Interface mutations in an antibody Fv designed against an Amycolatopsis STAS domain protein

The starting design is an antibody Fv that sits across a largely helical face of its target, a STAS domain-containing protein from an unclassified Amycolatopsis. All structures and outcomes here are computed predictions, and real binding may differ.

Target sequence: MPSHENASAGSSADDSLVVARRHIDGVTVLTVTGEVDLLTVADFTAALGSVPPGPLALDLTGVTFLDSSGINAILRASGKVEAAGDRLLVIADIADETDTVGRPLRLSGADELLTFAPSVTAALARLR

Starting design: VH: EVQLQQSGAELVKPGASVKLSCTSSGFTFTIVVYQWVKQRPEEGLEWIGRILVLVLETKYDPKFQGKATITVDTSSNTAYLQLNSLTSEDTALYYCTRLDLGGGGPLDYWGQGTLVTVSA VL: DIQMTQSPASLSASVGETVTITCRASGNIVYSVSWFQQKQGKSPQLLVYSASFLTDGVPSRFSGSGSGTQYSLKINSLQPEDFGTYYCQHSDYDTSTFGGGTKLEIK

Modelled complex:
């Protein structure tokens, strides 16, 4: 049963995407829940664009669907963070060939330009 | 369908610089990465570096820091490799590659290679 | 930086045999390993990406596998057109590294 709990202020009602932002030890953590597709990618992109300068942990473990529009948004965000001299780490299960995030990322080849961490804790250890 | 056309062979003296070009044809709406790869005669492939076109951001193998400079002219779809302070160790075939990401799968394109010969 | 140690450096095999070429990464990597074939006088061609996905048009006798630090390319039932040099490559945002190559000669 999908959870609609704790939709943030500024998210559209009834949308299937929730992005929560936290700031921990100088690192921004974005936790994304739901579907990233043509219907939600504008909100996803806006959330990525609202991140202050600095290292970013992008937690995709709650994502249930990721298409090419979402993958492009992640690659653009990663390029911008890295070009500014910071680091973006993606939290996703890349090893699981059935994972709803890891599999599309690998099939697209995006894993060649991304850096992964297995958990938020591991990402924070690398980013701070 | 992307094709890469590299500039012609170069014969240069030690200490000189050379700038190689790589022009791509064909349209894409994906994330584009140009890379340069060195191959000395009878030897393996060495990655020189790449440029991520979206943000014009470059990365280099440490062995090529200061030796190589990668740029791109987006209006002409042309990537460049400049090699400085040439020595006999720079005599090699230089490949341009283009990687298109974020579509239905990675699309990998290689140019024909440009031979650079550094002769004393 | 991740180093890729490719083995064997050269390999001689008969048509119809099955061969395996390996690459060992100096630290754990996350599936971003590609395999290329380079025939004499030609540019390299991508065979496998993300450890195990075949590029369109590559014969199914080729397969890639691996995880962590160990990655392999397997060629079943070698054909005369399979001779050449094979390279693994690891890439991430910061750098890319080729293995040393494996020259495959058909007896």
């Amino acid at each position: 049963m999908p959870s609609h709990e704790n939709a943030s202020a500024g998210s559209s009602a009834d949308d299937s995407l929730v992005v929560a932002r936290r700031h921990i030890d100088g690192v921004t953590v974005l936790t994304v829940t739901g579907e990233v597709d043509l219907l939600t990618v504008a909100d996803f992109t806006a959330a990525l664009g609202s991140v202050p300068p600095g290292p970013l942990a992008l937690d995709l473990t709650g994502v249930t669907f990721l298409d090419s529009s979402g993958i492009n948004a992640i690659l653009r965000a990663s390029g911008k963070v890295e070009a500014a001299g910071d680091r973006l780490l993606v939290i996703a299960d890349i090893a699981d060939e059935t994972d709803t995030v890891g599999r599309p990322l690998r099939l697209s080849g995006a894993d060649e330009l991304l850096t992964f961490a297995p958990s938020v804790t591991a990402a924070l250890a690398r980013l701070r | 369908e992307v094709q890469l056309q590299q500039s012609g062979a170069e014969l240069v003296k030690p200490g000189a610089s050379v700038k190689l070009s790589c022009t791509s044809s064909g349209f894409t709406f994906t994330i584009v990465v140009y890379q340069w790869v060195k191959q000395r005669p009878e030897e393996g492939l060495e990655w020189i570096g790449r440029i991520l076109v979206l943000v014009l951001e470059t990365k280099y193998d440490p062995k090529f820091q200061g030796k190589a400079t990668i740029t791109v002219d987006t209006s002409s779809n042309t990537a460049y490799l400049q090699l400085n302070s040439l020595t006999s160790e720079d005599t090699a075939l230089y490949y341009c590659t283009r990687l298109d990401l974020g579509g239905g799968g990675p699309l990998d394109y290689w140019g024909q290679g440009t031979l650079v010969t550094v002769s004393a | 930086d991740i180093q890729m140690t490719q083995s064997p450096a050269s390999l001689s095999a008969s048509v119809g045999e099955t061969v395996t070429i390996t690459c060992r990464a100096s630290g754990n990597i996350v599936y971003s390993v590609s395999w290329f074939q380079q025939k004499q006088g030609k540019s390299p061609q991508l065979l496998v990406y993300s450890a195990s996905f075949l590029t369109d048009g590559v014969p199914s006798r080729f397969s890639g596998s691996g995880s962590g630090t160990q990655y392999s390319l397997k060629i079943n039932s070698l054909q005369p057109e399979d001779f050449g040099t094979y390279y693994c490559q690891h890439s991430d945002y910061d750098t890319s590294t080729f293995g040393g190559g494996t020259k495959l000669e058909i007896k």

Numbering runs sequentially along each chain, and residues without a heavy-chain or light-chain label belong to the target. The heavy-chain loops lay mostly aliphatic side chains against the helix from Asn72 to Ala83 and against Gly109 and Leu113. Light-chain aromatics and serines surround Arg106, Leu107, Asp111 and Glu112. This design is the first template, the running best against which each new design is compared.

Design 1 mutates heavy-chain Gly102 to Ser, Gly104 to Glu and Pro106 to Leu, all in CDR-H3. The first glycine hydrogen-bonds to Asn72 through its backbone, the second grazes Leu107, and the proline rests on Gly109. It scores above the template and replaces it. The leucine keeps the Gly109 contact, while the other two residues only brush the target. The hydrogen bond is lost, but heavy-chain Ile31 now reaches Asn72 and heavy-chain Arg50 reaches Leu113, so the gain may come from the loops resettling.

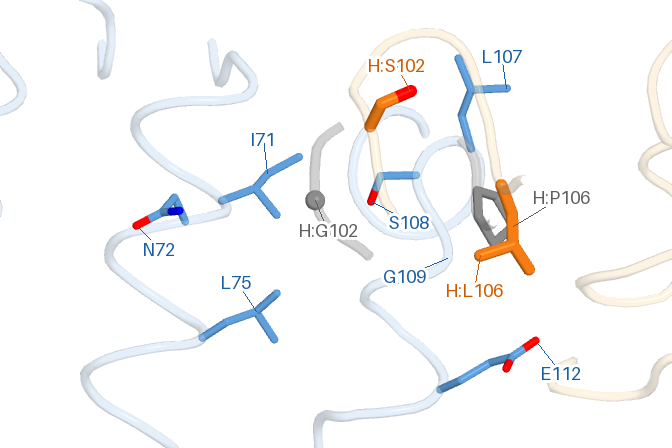
Heavy-chain Pro106 to Leu and Gly102 to Ser, with old side chains gray, new ones orange, and target residues including Asn72, Leu107 and Gly109 blue. These views use one predicted model apiece and draw its polar contacts as dashes; only those that persist from model to model count as bonds in the text.

Design 2 changes heavy-chain Glu104 to Arg and, in CDR-L3, light-chain Tyr93 to Pro and Asp94 to Phe. The glutamate skims Leu107, the tyrosine lies against Glu82 and Leu113, and the aspartate forms a salt bridge with Arg87 close to the like-charged Glu82. The design scores about level with the template, which is kept. The proline contacts Leu113, Leu114 and Thr115, perhaps offsetting the loss of the salt bridge and of heavy-chain packing on Leu113.

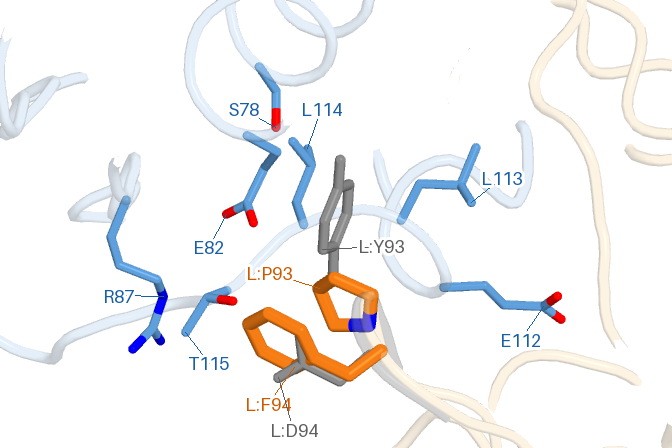
Light-chain Tyr93 to Pro and Asp94 to Phe beside target Glu82, Arg87 and Leu113 to Thr115.

Design 3 mutates light-chain Ser32 to Gly, Tyr93 to Trp and Asp94 to Asn. The serine lightly touches Asp111 and Glu112, the tyrosine meets Glu82 and Leu113, and the aspartate pairs with Arg87. This combination scores far below the template. The salt bridge disappears and the tryptophan lies on Gly109 and Glu112, suggesting that the larger ring is accommodated only in a shifted pose.

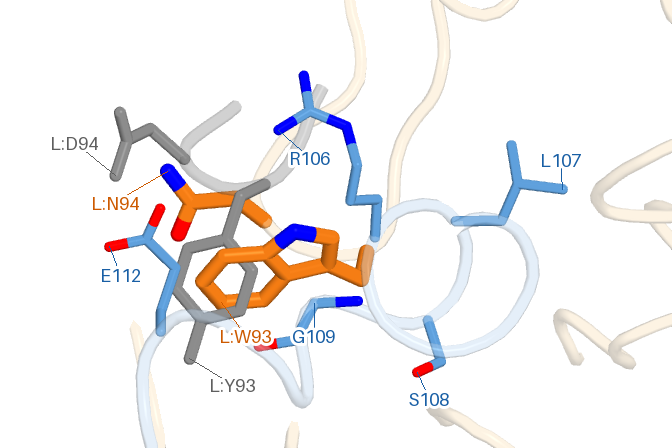
Light-chain Tyr93 to Trp and Asp94 to Asn near target Gly109 and Glu112, with the old binder overlaid on the new pose.

Design 4 pairs heavy-chain Ile31 to Gln with light-chain Tyr93 to His. The isoleucine, in CDR-H1, covers Asn72 and Leu75, and the tyrosine covers Glu82 and Leu113. The pair scores far below the template, and the Fv cannot be placed reliably. More polar side chains may be poor partners for the two target leucines.

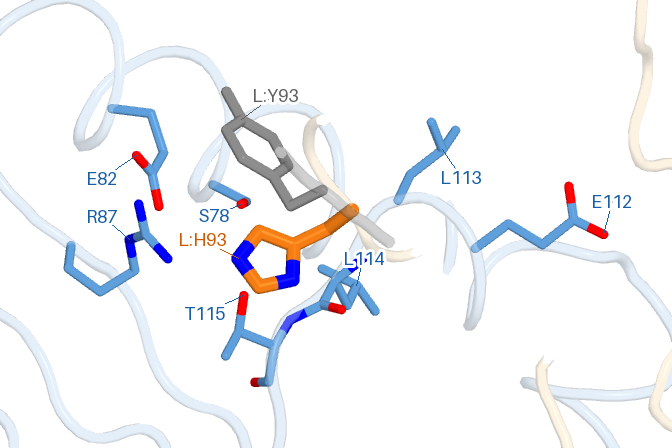
Light-chain Tyr93 to His near target Glu82 and Leu113, overlaid on the template's pose.

Design 5 mutates heavy-chain Val33 to Leu and Leu52 to Ser. The valine packs against Leu113, which the leucine just reaches. The result scores far below the template, with no dependable pose. Adding bulk at one position and removing it at the other plausibly spoils the fit around Leu113.

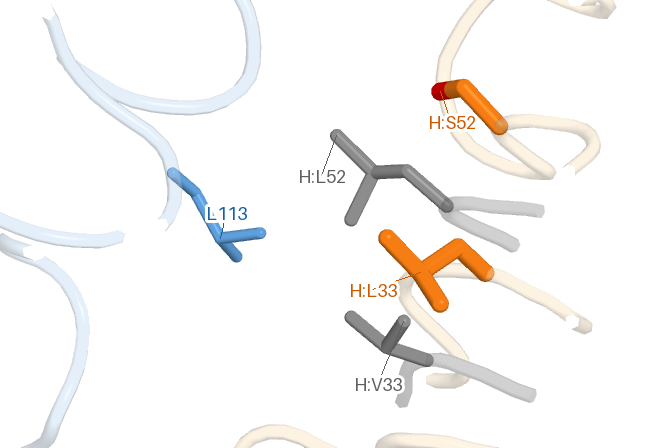
Heavy-chain Val33 to Leu and Leu52 to Ser beside target Leu113.

Design 6 combines heavy-chain Thr30 to Asp and Gly103 to Leu with light-chain Ser52 to Asn. The threonine has no lasting contact, the glycine grazes Ser68 and Leu107, and the serine hydrogen-bonds to Glu97. Scoring above the template, this design takes its place. The leucine packs against Asp67, Ile71 and Pro104, the aspartate hydrogen-bonds to Asn72, and the asparagine keeps the Glu97 bond. Burying nonpolar surface that glycine cannot reach is a likely contribution, although no mutation is tested alone.

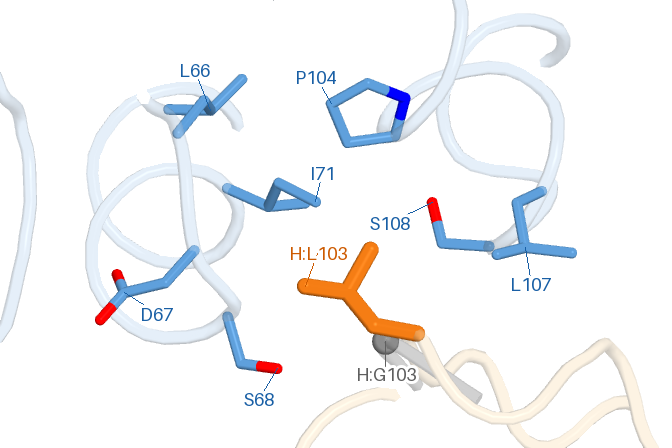
Heavy-chain Gly103 to Leu among target Asp67, Ile71 and Pro104.

Design 7 mutates heavy-chain Leu103 to His and light-chain Asp94 to Ser, replacing the residue on the Ile71 and Pro104 patch and the partner of Arg87. It scores below the template. The histidine only skims Ser68, Leu107 and Ser108, and the serine makes no consistent contact. New light-chain hydrogen bonds to Asp111 and Glu112 apparently do not repay the lost packing and salt bridge.

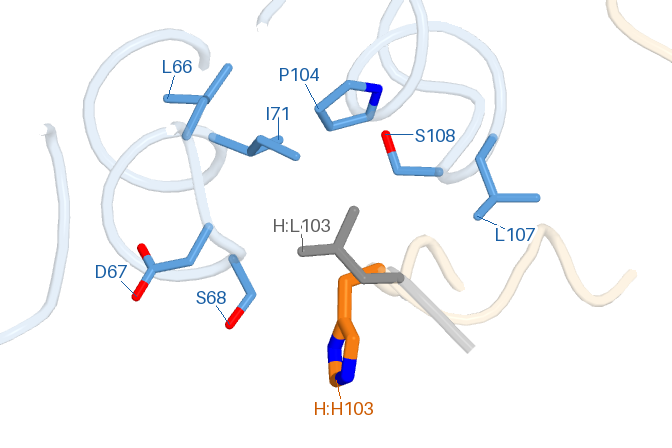
Heavy-chain Leu103 to His near target Ser68, Ile71, Pro104 and Leu107.

Design 8 changes heavy-chain Leu54 to Trp in CDR-H2 and light-chain Tyr31 to Asp in CDR-L1. The leucine lies along Asn72, Leu75 and Arg76, and the tyrosine against Ala95 and Arg106. The design scores far below the template, even though the tryptophan hydrogen-bonds to the Leu75 backbone and the aspartate forms a salt bridge with Arg106. Contacts with Asn72 and Ala95 are lost, so close fit may matter more here than added polar bonds.

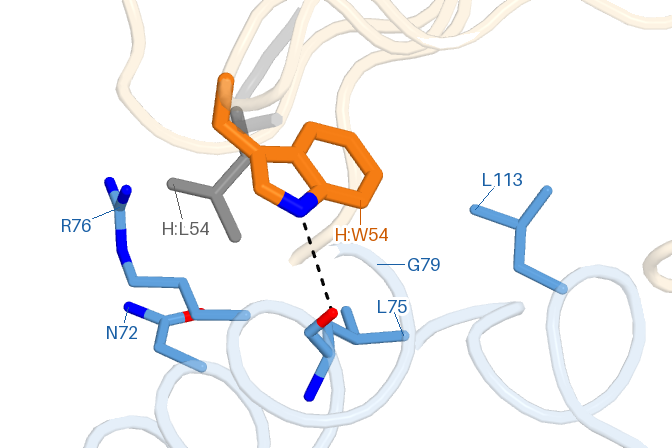
Heavy-chain Leu54 to Trp against target Asn72, Leu75 and Arg76.

Design 9 mutates heavy-chain Leu103 to Gly, together with light-chain Ser32 to Asn and Tyr49 to Met. The leucine covers Asp67, Ile71 and Pro104, the serine borders Asp111 and Glu112, and the framework tyrosine packs against Leu107 and hydrogen-bonds to its backbone. Together they score far below the template. Glycine leaves only glancing contacts, and methionine keeps the Leu107 packing without the bond. The heavy chain also loses contacts with Asn72, and these losses probably add up.

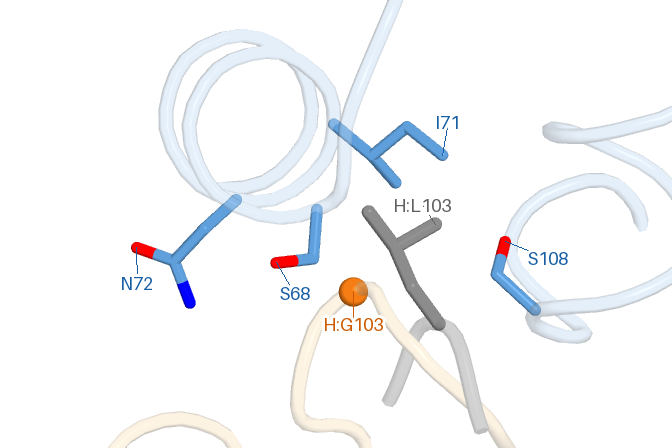
Heavy-chain Leu103 to Gly near target Ser68, Ile71 and Asn72, with the old binder overlaid on the new pose.

Design 10 carries heavy-chain Asp30 to Asn and Lys59 to Thr, plus light-chain Tyr49 to Ile. The aspartate bonds to Asn72, the lysine sits near the like-charged Arg87, and the tyrosine holds Leu107. It scores roughly even with the template and is not carried forward. The hydrogen bonds from both the aspartate and the tyrosine go, but isoleucine still packs against Leu107. Either those bonds matter little, or relief of the charge repulsion and new packing elsewhere compensate.

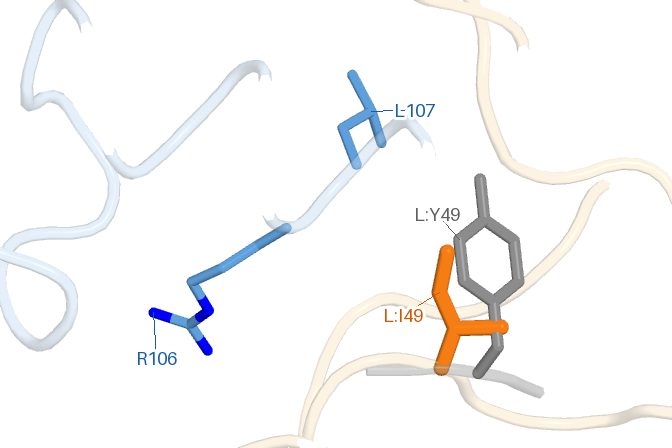
Light-chain Tyr49 to Ile beside target Arg106 and Leu107.

Design 11 mutates light-chain Ser32 to Lys and Ser50 to Glu. The first serine borders Asp111 and Glu112, and the second, in CDR-L2, hydrogen-bonds to Arg106 through both backbone and side chain. The design scores far below the template, and its placement is uncertain. The new charges look complementary, but long side chains may not fit where the light chain approaches so closely.

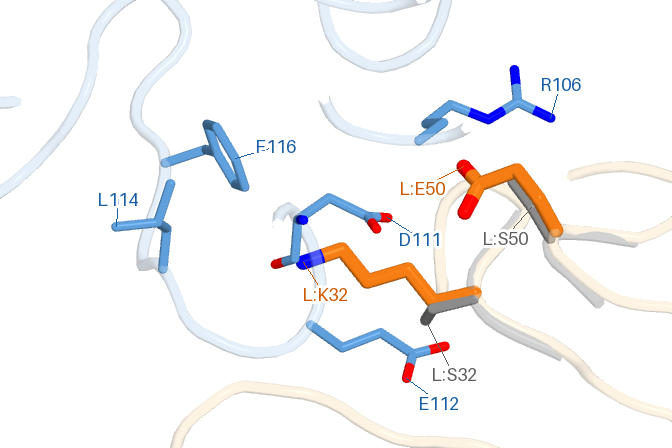
Light-chain Ser50 to Glu and Ser32 to Lys near target Arg106, Asp111 and Glu112, overlaid on the template's pose.

Design 12 changes light-chain Tyr31 to Phe, Tyr49 to Asp and Phe53 to Trp. Between them, these rings cover Ala95, Arg106 and Leu107. It too scores far below the template and yields no trustworthy pose. A carboxylate against the nonpolar Leu107 is one plausible cause, though the mutations cannot be separated.

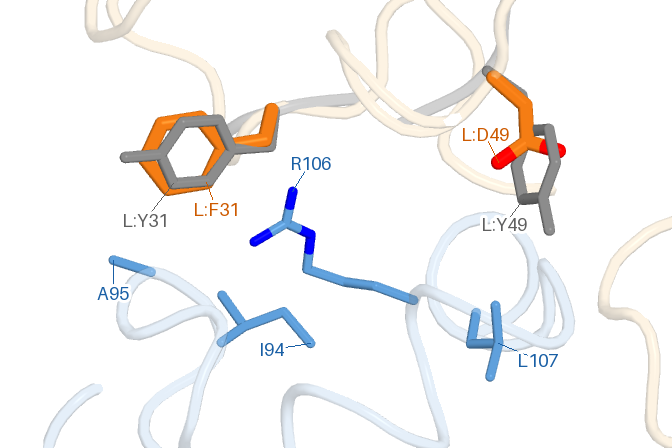
Light-chain Tyr31 to Phe and Tyr49 to Asp near target Ala95, Arg106 and Leu107, overlaid on the template's pose.

Design 13 pairs heavy-chain Leu103 to Asn, on the Ile71 and Pro104 patch, with light-chain Ser32 to Glu, at the edge of Asp111 and Glu112. The pair scores far below the template, leaving the binding mode unresolved. Asparagine is probably too polar for the patch, and glutamate may be repelled by its acidic neighbours.

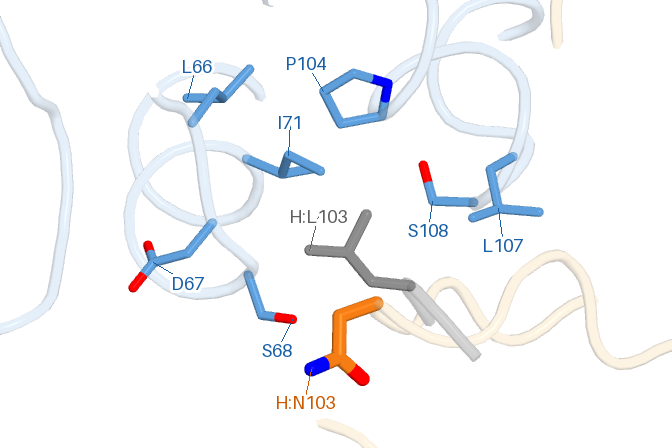
Heavy-chain Leu103 to Asn near target Asp67, Ile71 and Pro104, overlaid on the template's pose.

Design 14 mutates heavy-chain Val33 to Leu and Leu54 to Gln. The valine touches Leu113, and the leucine spans Asn72, Leu75 and Arg76. This design scores far below the template. The Leu113 contact survives, but the glutamine engages only Arg76, by packing and a backbone hydrogen bond, and heavy-chain Asp30 lets go of Asn72. Poorer coverage of the helix may explain part of the drop.

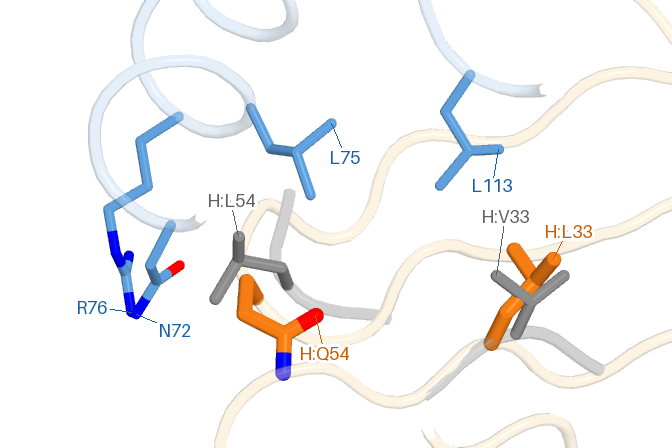
Heavy-chain Leu54 to Gln and Val33 to Leu with target Asn72, Leu75, Arg76 and Leu113.

Design 15 mutates heavy-chain Glu57 to Leu and light-chain Tyr93 to Ser. The glutamate, in CDR-H2, lies near the like-charged Glu82, while the tyrosine contacts Glu82, Leu113 and Leu114 and shares a backbone hydrogen bond with Glu112. The design scores above the template and succeeds it. The leucine packs against Glu82 and Ala83, and heavy-chain Lys59 gains a salt bridge with Glu82. The serine pairs backbone to backbone with Leu114 and hydrogen-bonds to Thr115. Removing a repulsion and letting CDR-L3 lie along the target's backbone may both contribute.

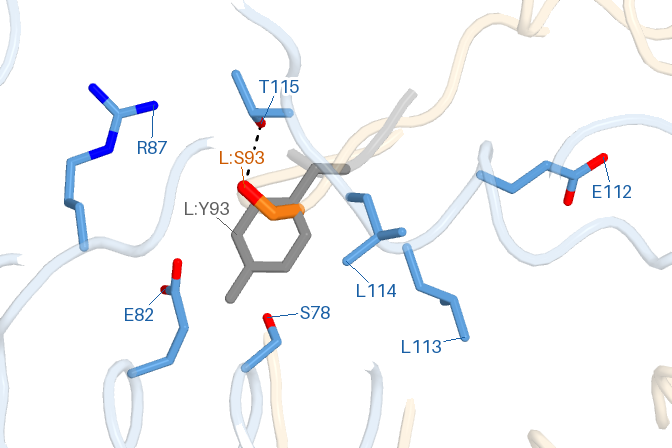
Light-chain Tyr93 to Ser beside target Glu82, Leu114 and Thr115.

Design 15 is the best overall and scores far above the starting design, with a confidently predicted interface. It carries the mutations of designs 1, 6 and 15.

Final design: VH: EVQLQQSGAELVKPGASVKLSCTSSGFTFDIVVYQWVKQRPEEGLEWIGRILVLVLLTKYDPKFQGKATITVDTSSNTAYLQLNSLTSEDTALYYCTRLDLSLEGLLDYWGQGTLVTVSA VL: DIQMTQSPASLSASVGETVTITCRASGNIVYSVSWFQQKQGKSPQLLVYSANFLTDGVPSRFSGSGSGTQYSLKINSLQPEDFGTYYCQHSDSDTSTFGGGTKLEIK

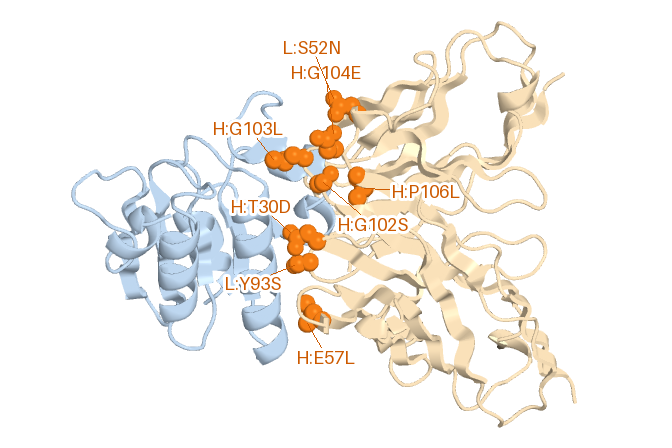
The final complex, with the target pale blue, the binder pale orange and side chains that differ from the start as orange spheres.

The predictions favor aliphatic heavy-chain side chains on this target's nonpolar patches: heavy-chain Leu103 on Ile71 and Pro104, heavy-chain Ile31 and Leu54 around Leu75, and heavy-chain Val33 on Leu113. Near Glu82 they favor a neutral heavy-chain Leu57 with a positive heavy-chain Lys59. Around Arg106 and Leu107 they favor the rings of light-chain Tyr31 and Phe53, with tyrosine or isoleucine at light-chain position 49. Small polar residues suit the closest approaches, with light-chain Ser32, Ser50 and Ser93 facing Asp111, Arg106 and Thr115 respectively.

Because the mutations come in groups, what to avoid is inferred from combinations. The predictions disfavor glycine or polar residues at heavy-chain position 103, tryptophan or glutamine at heavy-chain position 54, and leucine at heavy-chain position 33. They also disfavor tryptophan or histidine at light-chain position 93, acidic residues at light-chain positions 31, 49 and 50, and every tested replacement of light-chain Ser32, even one whose charge appears to match the target.